User: How can a nanobody grip a surface where exposed strand backbone and a few hydrophobic side chains lie among polar and charged groups? The target is a RusA family crossover junction endodeoxyribonuclease from Nocardiaceae.

Target: MTRSGTTYTLDIPHERPPMTANDQRRATWPQVRVAKSRTASDVAWMARQAKLQPIPGPVRVTVTWWAPNARRRDPDCLGPWCKAALDALVSCGVLVDDSSRFVLSVTQEIRLDRENPRITITLEPEEGDHA

Starting nanobody: QVQLQESGGGLVQAGGSLRLSCAKSGRDSSRYPMGWFRQAPGKEREFVAAIDSGGGSTNYADSVKGRFTILRDKGMNTAYLQMNSLEPEDTAVYYCAAAYVFTSDLSLYAFWGQGTQVTVSS

Structure prediction before any mutation:
């Protein structure tokens, strides 16, 4: 069955990232490791629950933080979260690897959802051809 | 334990409108992405529409874009499919479903309703 044009969006129950890029600049190594591990563990668990199948070709990735309020935030605050999440998807076999051959782009977005704050990962497999 | 119940199906003339409802019940209070699928006689079940757990993102099959709208209530326990400009080709059993992932991929939907018949007469 073809999966051309099909996207997959995982909801990760993080009201906020455990560590923003700004937080990481001031964190100790153990704090960075704990935050990365939490993101990786939750992403892998949600991918397994969803029974996501391996995606053999390249993908475009969007990470959206559905923030609980309208506070001003830097659009790149999700950097540490994104890295941990992609590593987890590779480790659990959803992505082949996180090189530019298989992850064509990573887009970070911040939107508002007061009722259901969370972070989502959208995987868009490239249709048909890698070039 | 998640249980899904469709309602609102029936007979409607071409060009008409119909709203389907899908109520989620059971002990599981989680917010799920939800979708609508349909199966016409002699055909495979196909994707119609999906809405994410928060209601902010939607996805539609090309054949229904502009005519159908998926919605969910504030409590996130009910999803709706507003079907406008119905054609005889929309005649099918419509199924509500829920998944752990927002997707049009039928194979990843974990919970299914029993279906409701929609018949569009010419």
């Amino acid at each position: 069955m073809t999966r051309s044009g099909t996207t997959y969006t995982l909801d990760i129950p993080h009201e906020r990232p455990p560590m923003t890029a700004n937080d990481q600049r001031r964190a100790t190594w153990p704090q960075v490791r704990v935050a990365k591990s939490r993101t990786a563990s939750d992403v892998a668990w949600m991918a397994r629950q969803a029974k996501l199948q391996p995606i053999p070709g390249p993908v475009r990735v969007t990470v959206t933080w559905w923030a609980p309020n309208a506070r001003r935030r830097d659009p790149d605050c999700l950097g540490p979260w994104c890295k941990a999440a992609l590593d987890a998807l590779v480790s659990c076999g959803v992505l082949v690897d996180d090189s530019s051959r298989f992850v064509l782009s990573v887009t970070q977005e911040i939107r508002l959802d007061r009722e259901n704050p969370r972070i989502t990962i959208t995987l868009e497999p490239e249709e048909g051809d890698h070039a | 334990q998640v249980q899904l119940q469709e309602s609102g199906g029936g007979l409607v003339q071409a060009g008409g409108s119909l709203r389907l409802s899908c109520a989620k019940s059971g002990r599981d209070s989680s917010r799920y992405p939800m979708g609508w699928f349909r199966q016409a006689p002699g055909k495979e079940r196909e994707f119609v529409a999906a809405i994410d757990s928060g209601g902010g993102s939607t996805n539609y099959a090309d054949s229904v874009k502009g005519r159908f709208t998926i919605l969910r209530d504030k409590g996130m326990n009910t999803a709706y499919l507003q079907m406008n400009s119905l054609e005889p080709e929309d005649t099918a059993v419509y199924y509500c479903a829920a998944a752990y992932v927002f997707t049009s991929d039928l194979s990843l939907y974990a919970f299914w309703g029993q279906g409701t018949q929609v018949t569009v007469s010419s």

Reply: It has to replace the water it displaces with suitable packing and hydrogen bonds. Every structure and binding outcome here is computed, not measured. Numbering is sequential along each chain, with no antibody scheme.

Initially, the binder's CDR3 lies along target strand residues Tyr8 to Leu10 and reaches helix residues Gln49 and Ala50. CDR1 and CDR2 meet the polar region around target Asp11, Asn116 and Arg118.

User: What is the expected binding outcome of Arg31→Phe/Gly54→Asn?

Reply: Probably diminished binding. In CDR1, Phe31 still rests against target Asn116 but loses arginine's hydrogen bond to the Glu115 backbone. In CDR2, Asn54 gains a hydrogen bond to target Asp113 and packs against Arg118, while binder Asp52 loses its salt bridge to that arginine. The polar losses may outweigh the gains.

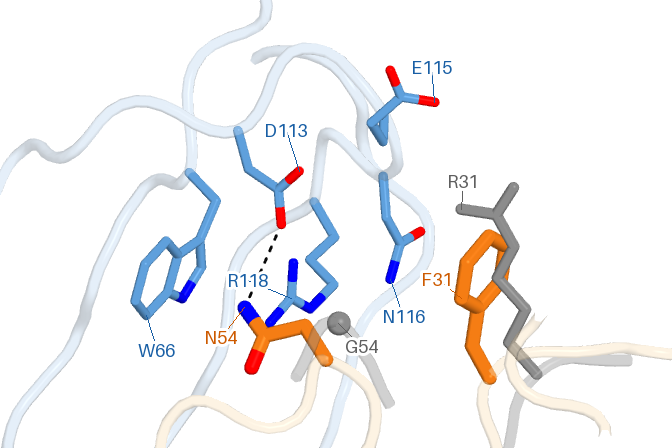
Arg31→Phe/Gly54→Asn near target Asp113, Glu115, Asn116 and Arg118, with old side chains gray, new ones orange and target residues blue. The close-ups each come from a single predicted structure, whose polar contacts are dashed; the description keeps to bonds found in a majority of the models.

User: Identify the impact of Tyr100→Gly on binding strength.

Reply: Predicted strength falls sharply. Tyr100 in CDR3 lies against target Gln49 and Ala50, and glycine has no side chain to cover that helix. This may be why the candidate has no reliable pose.

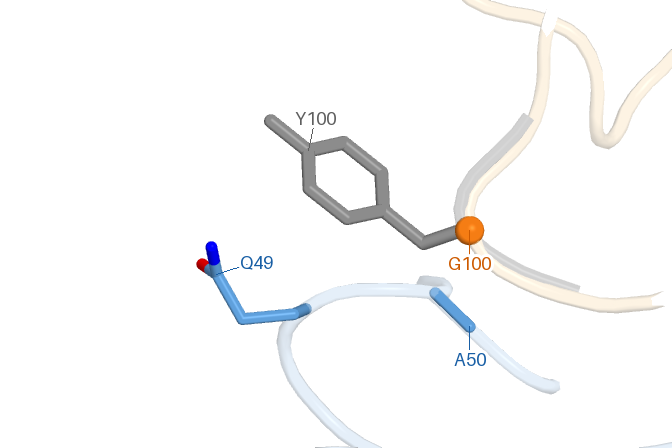
Tyr100→Gly overlaid on the earlier pose, beside target Gln49 and Ala50.

User: What does Gly54→Ala/Phe102→Pro do to affinity?

Reply: It greatly lowers predicted affinity, leaving the placement uncertain. Binder Gly54 only grazes the target, but Phe102 in CDR3 shares a backbone hydrogen bond with target Thr9. Proline lacks an amide hydrogen and constrains the backbone, so it plausibly disrupts that pairing.

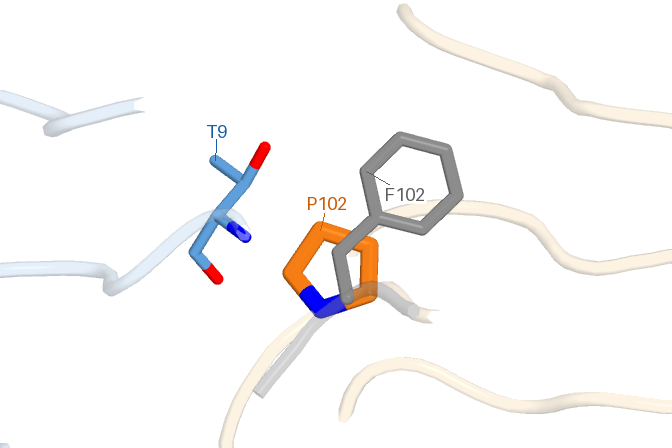
Phe102→Pro overlaid on the earlier pose, beside target Thr9.

User: What outcome is expected from Ser53→Trp?

Reply: Probably improved binding, making this the best design so far. Ser53 in CDR2 hydrogen-bonds to target Asp11, Asn116 and Arg118. Tryptophan keeps a bond to Asp11 and packs against all three, suggesting that a broad ring with a donor suits this patch.

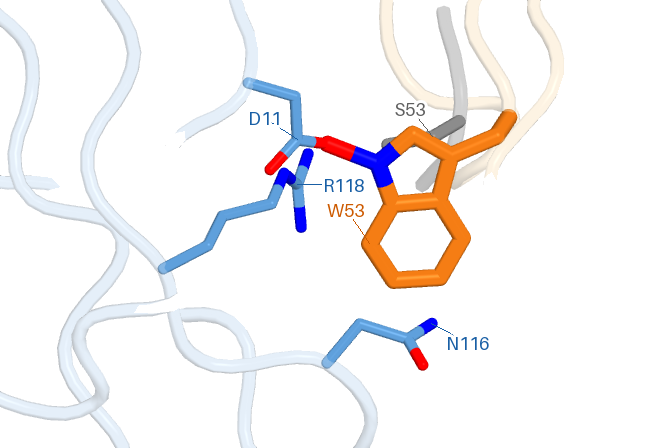
Ser53→Trp with target Asp11, Asn116 and Arg118.

User: How does Arg31→Ser/Trp53→Tyr/Thr103→His affect binding strength?

Reply: Modelled strength drops steeply, and no dependable pose emerges. The candidate replaces both the Trp53 indole and CDR3's Thr103, which bonds to the target's Thr7 backbone and touches Tyr8. Binder Arg31 has little contact to lose, but the effects cannot be separated.

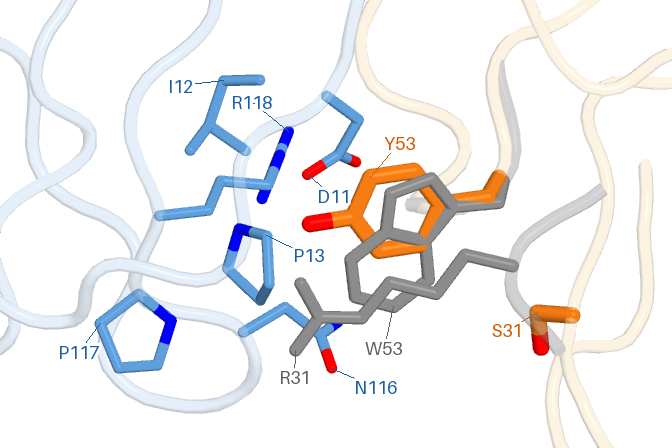
Arg31→Ser/Trp53→Tyr overlaid on the earlier pose, near target Asp11, Pro13, Asn116 and Arg118.

User: What happens to affinity with Arg31→Phe/Trp53→His/Phe102→Trp?

Reply: It is predicted to be far lower. Histidine offers less surface to target Asp11, Asn116 and Arg118, and tryptophan adds bulk beside target Thr9. Without a trustworthy pose, either explanation is tentative.

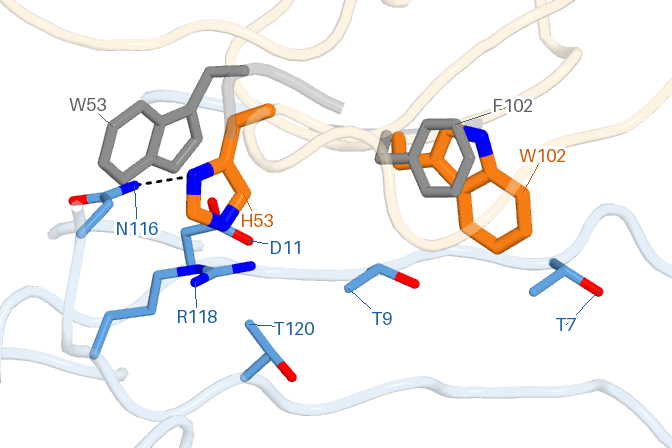
Trp53→His/Phe102→Trp near target Thr9, Asp11, Asn116 and Arg118.

User: What should I expect from Val101→Ala/Phe102→Leu/Leu108→Ile?

Reply: Probably weaker binding. Val101 in CDR3 nestles among target Tyr8, Thr9, Leu10 and Ala50, whereas alanine hardly reaches this surface. Binder Leu102 keeps the backbone bond to target Thr9, and Ile108 still meets target Tyr8, so lost valine packing is the likeliest cause.

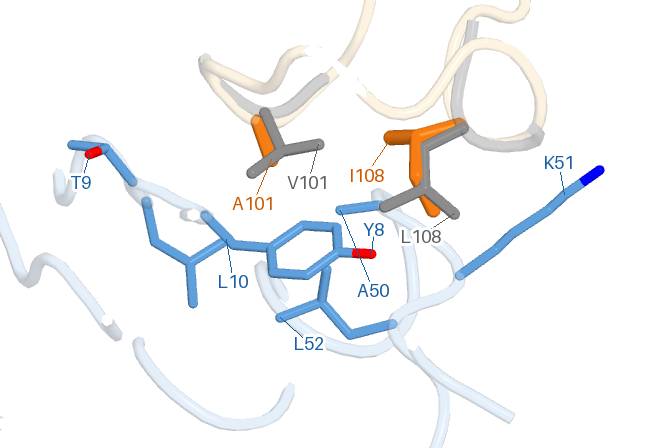
Val101→Ala/Leu108→Ile among target Tyr8, Thr9, Leu10, Ala50 and Leu52.

User: Identify the impact of Phe102→Tyr.

Reply: Predicted strength is about the same, so phenylalanine stays. Both residues pair with the backbone of target Thr9 and pack against it, and the hydroxyl adds no evident contact.

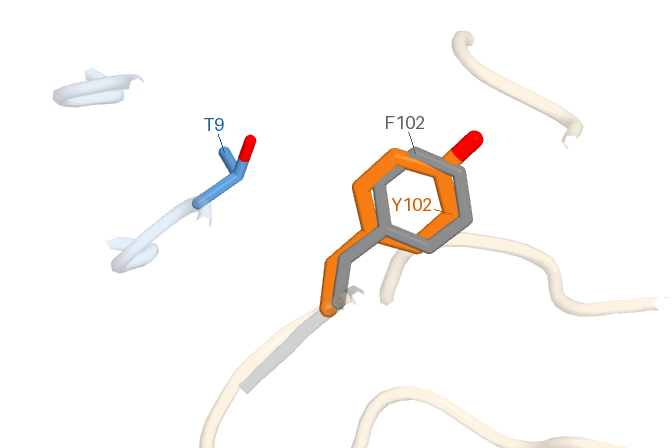
Phe102→Tyr beside target Thr9.

User: What does Arg31→Trp do to affinity?

Reply: It lowers computed affinity. Arginine only brushes target Asp11 and Pro13, and tryptophan finds no lasting partner, while binder Leu108 gains contact with target Lys51. These contacts do not explain the decline.

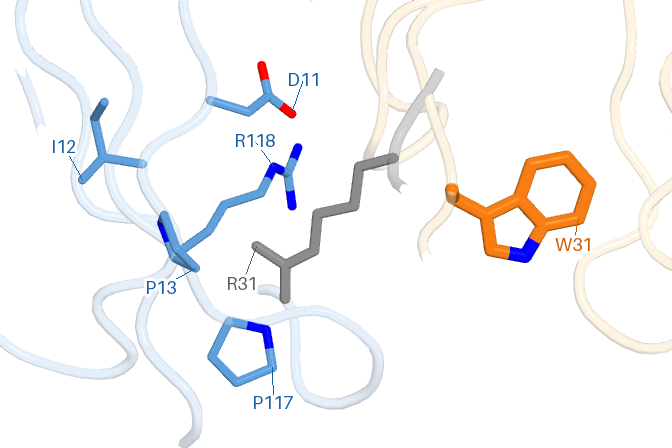
Arg31→Trp near target Asp11, Pro13 and Arg118.

User: What is the expected outcome of Tyr100→Trp/Ser104→Lys/Asp105→Arg?

Reply: Probably much weaker binding, with no settled pose. These CDR3 edits enlarge the ring against target Gln49 and Ala50, add positive charge near target Thr6 and Thr7, and remove the aspartate bonded to target Tyr8. Any of them could contribute.

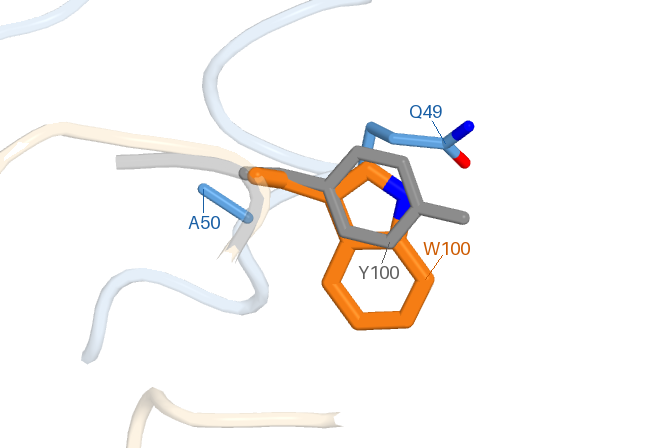
Tyr100→Trp overlaid on the earlier pose, beside target Gln49 and Ala50.

User: Identify the impact of Asp105→Ser alone.

Reply: Predicted strength decreases greatly, and the binder cannot be placed reliably. Asp105 both hydrogen-bonds to and packs against target Tyr8. Serine, shorter and uncharged, probably cannot do the same.

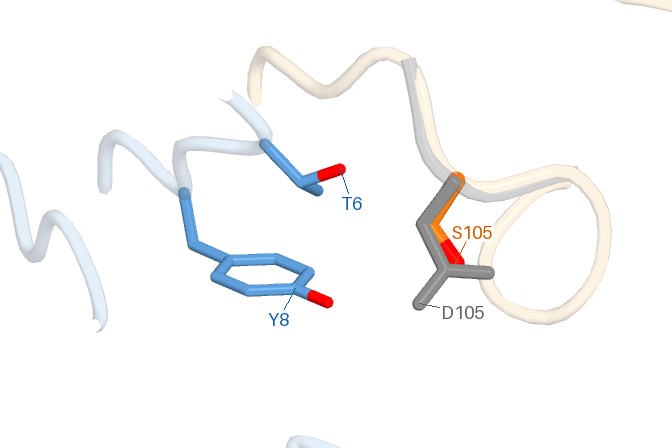
Asp105→Ser overlaid on the earlier pose, near target Thr6 and Tyr8.

User: What does Pro33→Ala/Phe102→Tyr do to affinity?

Reply: It raises predicted affinity, and both edits join Trp53 in the best design so far. Tyr102 retains the contacts with target Thr9 and is neutral alone, which points to Ala33 or the combination. Neither residue at CDR1 position 33 holds a target contact, so the effect may be indirect, perhaps through loop shape.

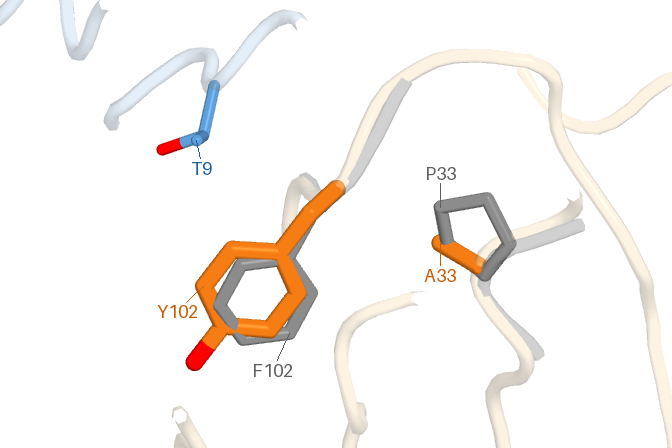
Pro33→Ala/Phe102→Tyr with target Thr9.

User: What outcome is expected from Gly54→Ala/Gly56→Thr/Ala110→Leu?

Reply: Probably improved binding, and all three are carried forward. Where the CDR2 glycines only skim the surface, Ala54 packs against target Asn116 and Thr56 hydrogen-bonds to target Arg118. In CDR3, Leu110 newly reaches target Lys51, and Leu108 gains target Leu52. The benefit may be shared among these additions.

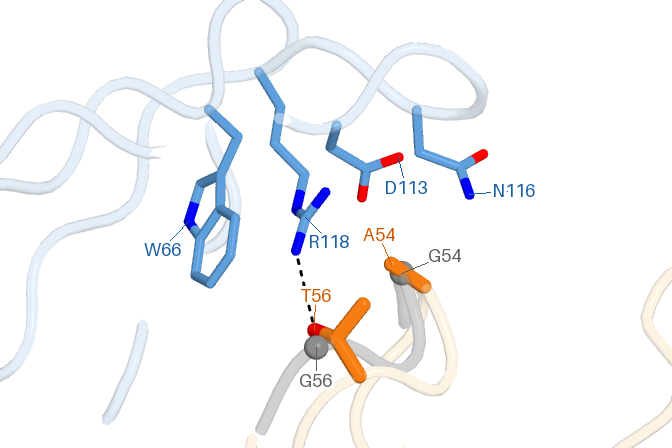
Gly54→Ala/Gly56→Thr near target Trp66, Asp113, Asn116 and Arg118.

User: How does Ser30→Arg affect binding strength?

Reply: Modelled strength holds about steady, so serine stays in CDR1. Its hydrogen bond to target Gln49 gives way to arginine packing on the same residue, apparently an even trade.

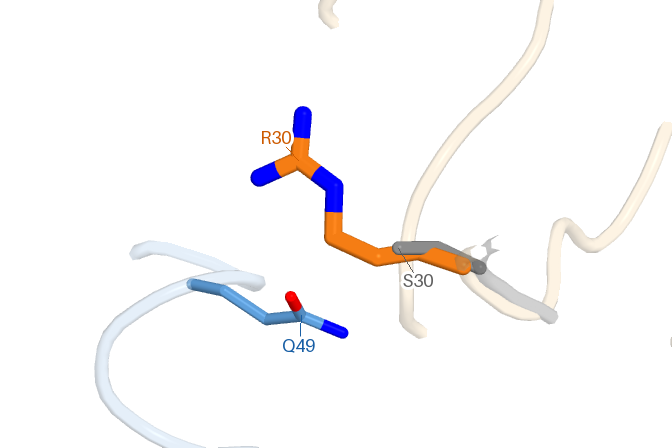
Ser30→Arg beside target Gln49.

User: What does Thr56→Glu do to affinity?

Reply: It lowers predicted affinity sharply. Glutamate might seem a natural partner for target Arg118, yet it makes no stable contact. Threonine's hydrogen bond disappears, as does binder Leu108's packing on target Leu52. Side-chain fit seems to matter more here than opposite charge.

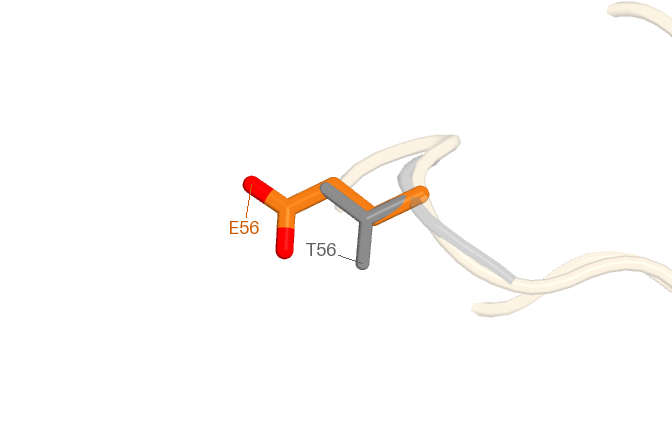
Thr56→Glu, with the earlier binder overlaid on the new pose.

User: What is the expected outcome of Trp53→Tyr/Asp105→Ser?

Reply: Probably diminished binding. Tyr53 loses tryptophan's packing on target Asn116 and Arg118, Ser105 meets target Thr6 instead of Tyr8, and binder Val101 leaves target Ala50. Binder Arg31 also comes near target Arg118, a likely repulsion. New contacts from binder Thr56 to target Trp66 and Asp113 apparently fail to compensate.

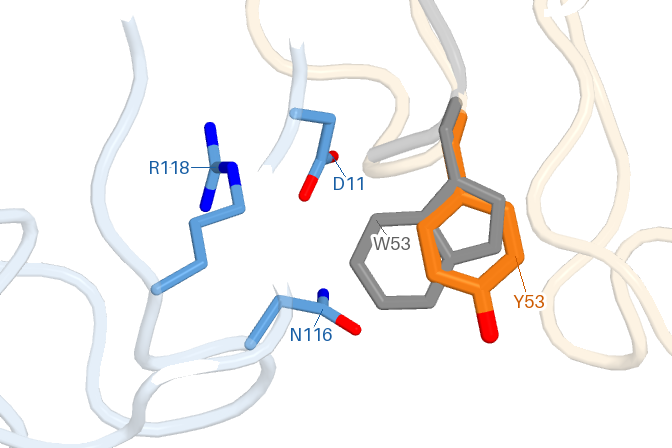
Trp53→Tyr with target Asp11, Asn116 and Arg118.

User: Which design is best overall, and what does this target want?

Reply: The best carries Pro33→Ala/Ser53→Trp/Gly54→Ala/Gly56→Thr/Phe102→Tyr/Ala110→Leu. It has a confidently modelled interface and far better predicted binding than the start.

Its sequence: QVQLQESGGGLVQAGGSLRLSCAKSGRDSSRYAMGWFRQAPGKEREFVAAIDWAGTSTNYADSVKGRFTILRDKGMNTAYLQMNSLEPEDTAVYYCAAAYVYTSDLSLYLFWGQGTQVTVSS

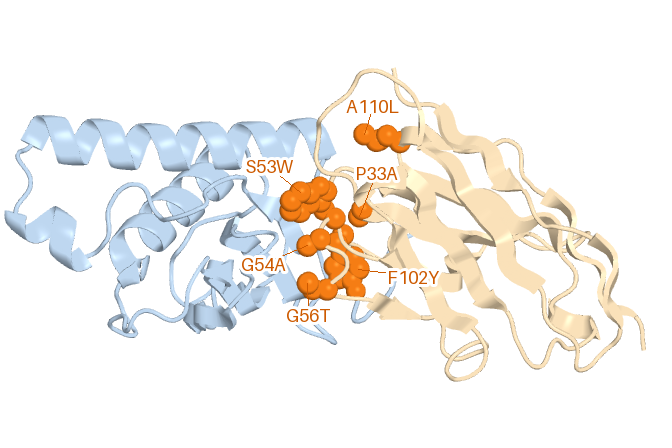
The final complex, with the target pale blue, the binder pale orange and changed side chains as orange spheres.

The predictions favor a CDR3 that pairs with the target strand and covers the neighboring helix. That means Phe or Tyr at 102 with its backbone bonded to target Thr9, Val101 filling the space between strand and helix, and Tyr100 against target Gln49 and Ala50. Binder Thr103 and Asp105 supply hydrogen bonds to target Thr7 and Tyr8, while leucines at 108 and 110 extend the packing.

In CDR2 they favor tryptophan at 53 against target Asn116 and Arg118, with small Ala54 and hydrogen-bonding Thr56 alongside. In CDR1 they favor Ala33, at least together with Tyr102, and Arg31, which ends up in a salt bridge with target Asp11.

They argue against glycine at 100, serine at 105, glutamate at 56 and tryptophan at 31. From combined edits only, they also discourage proline at 102, alanine at 101 and smaller rings at 53.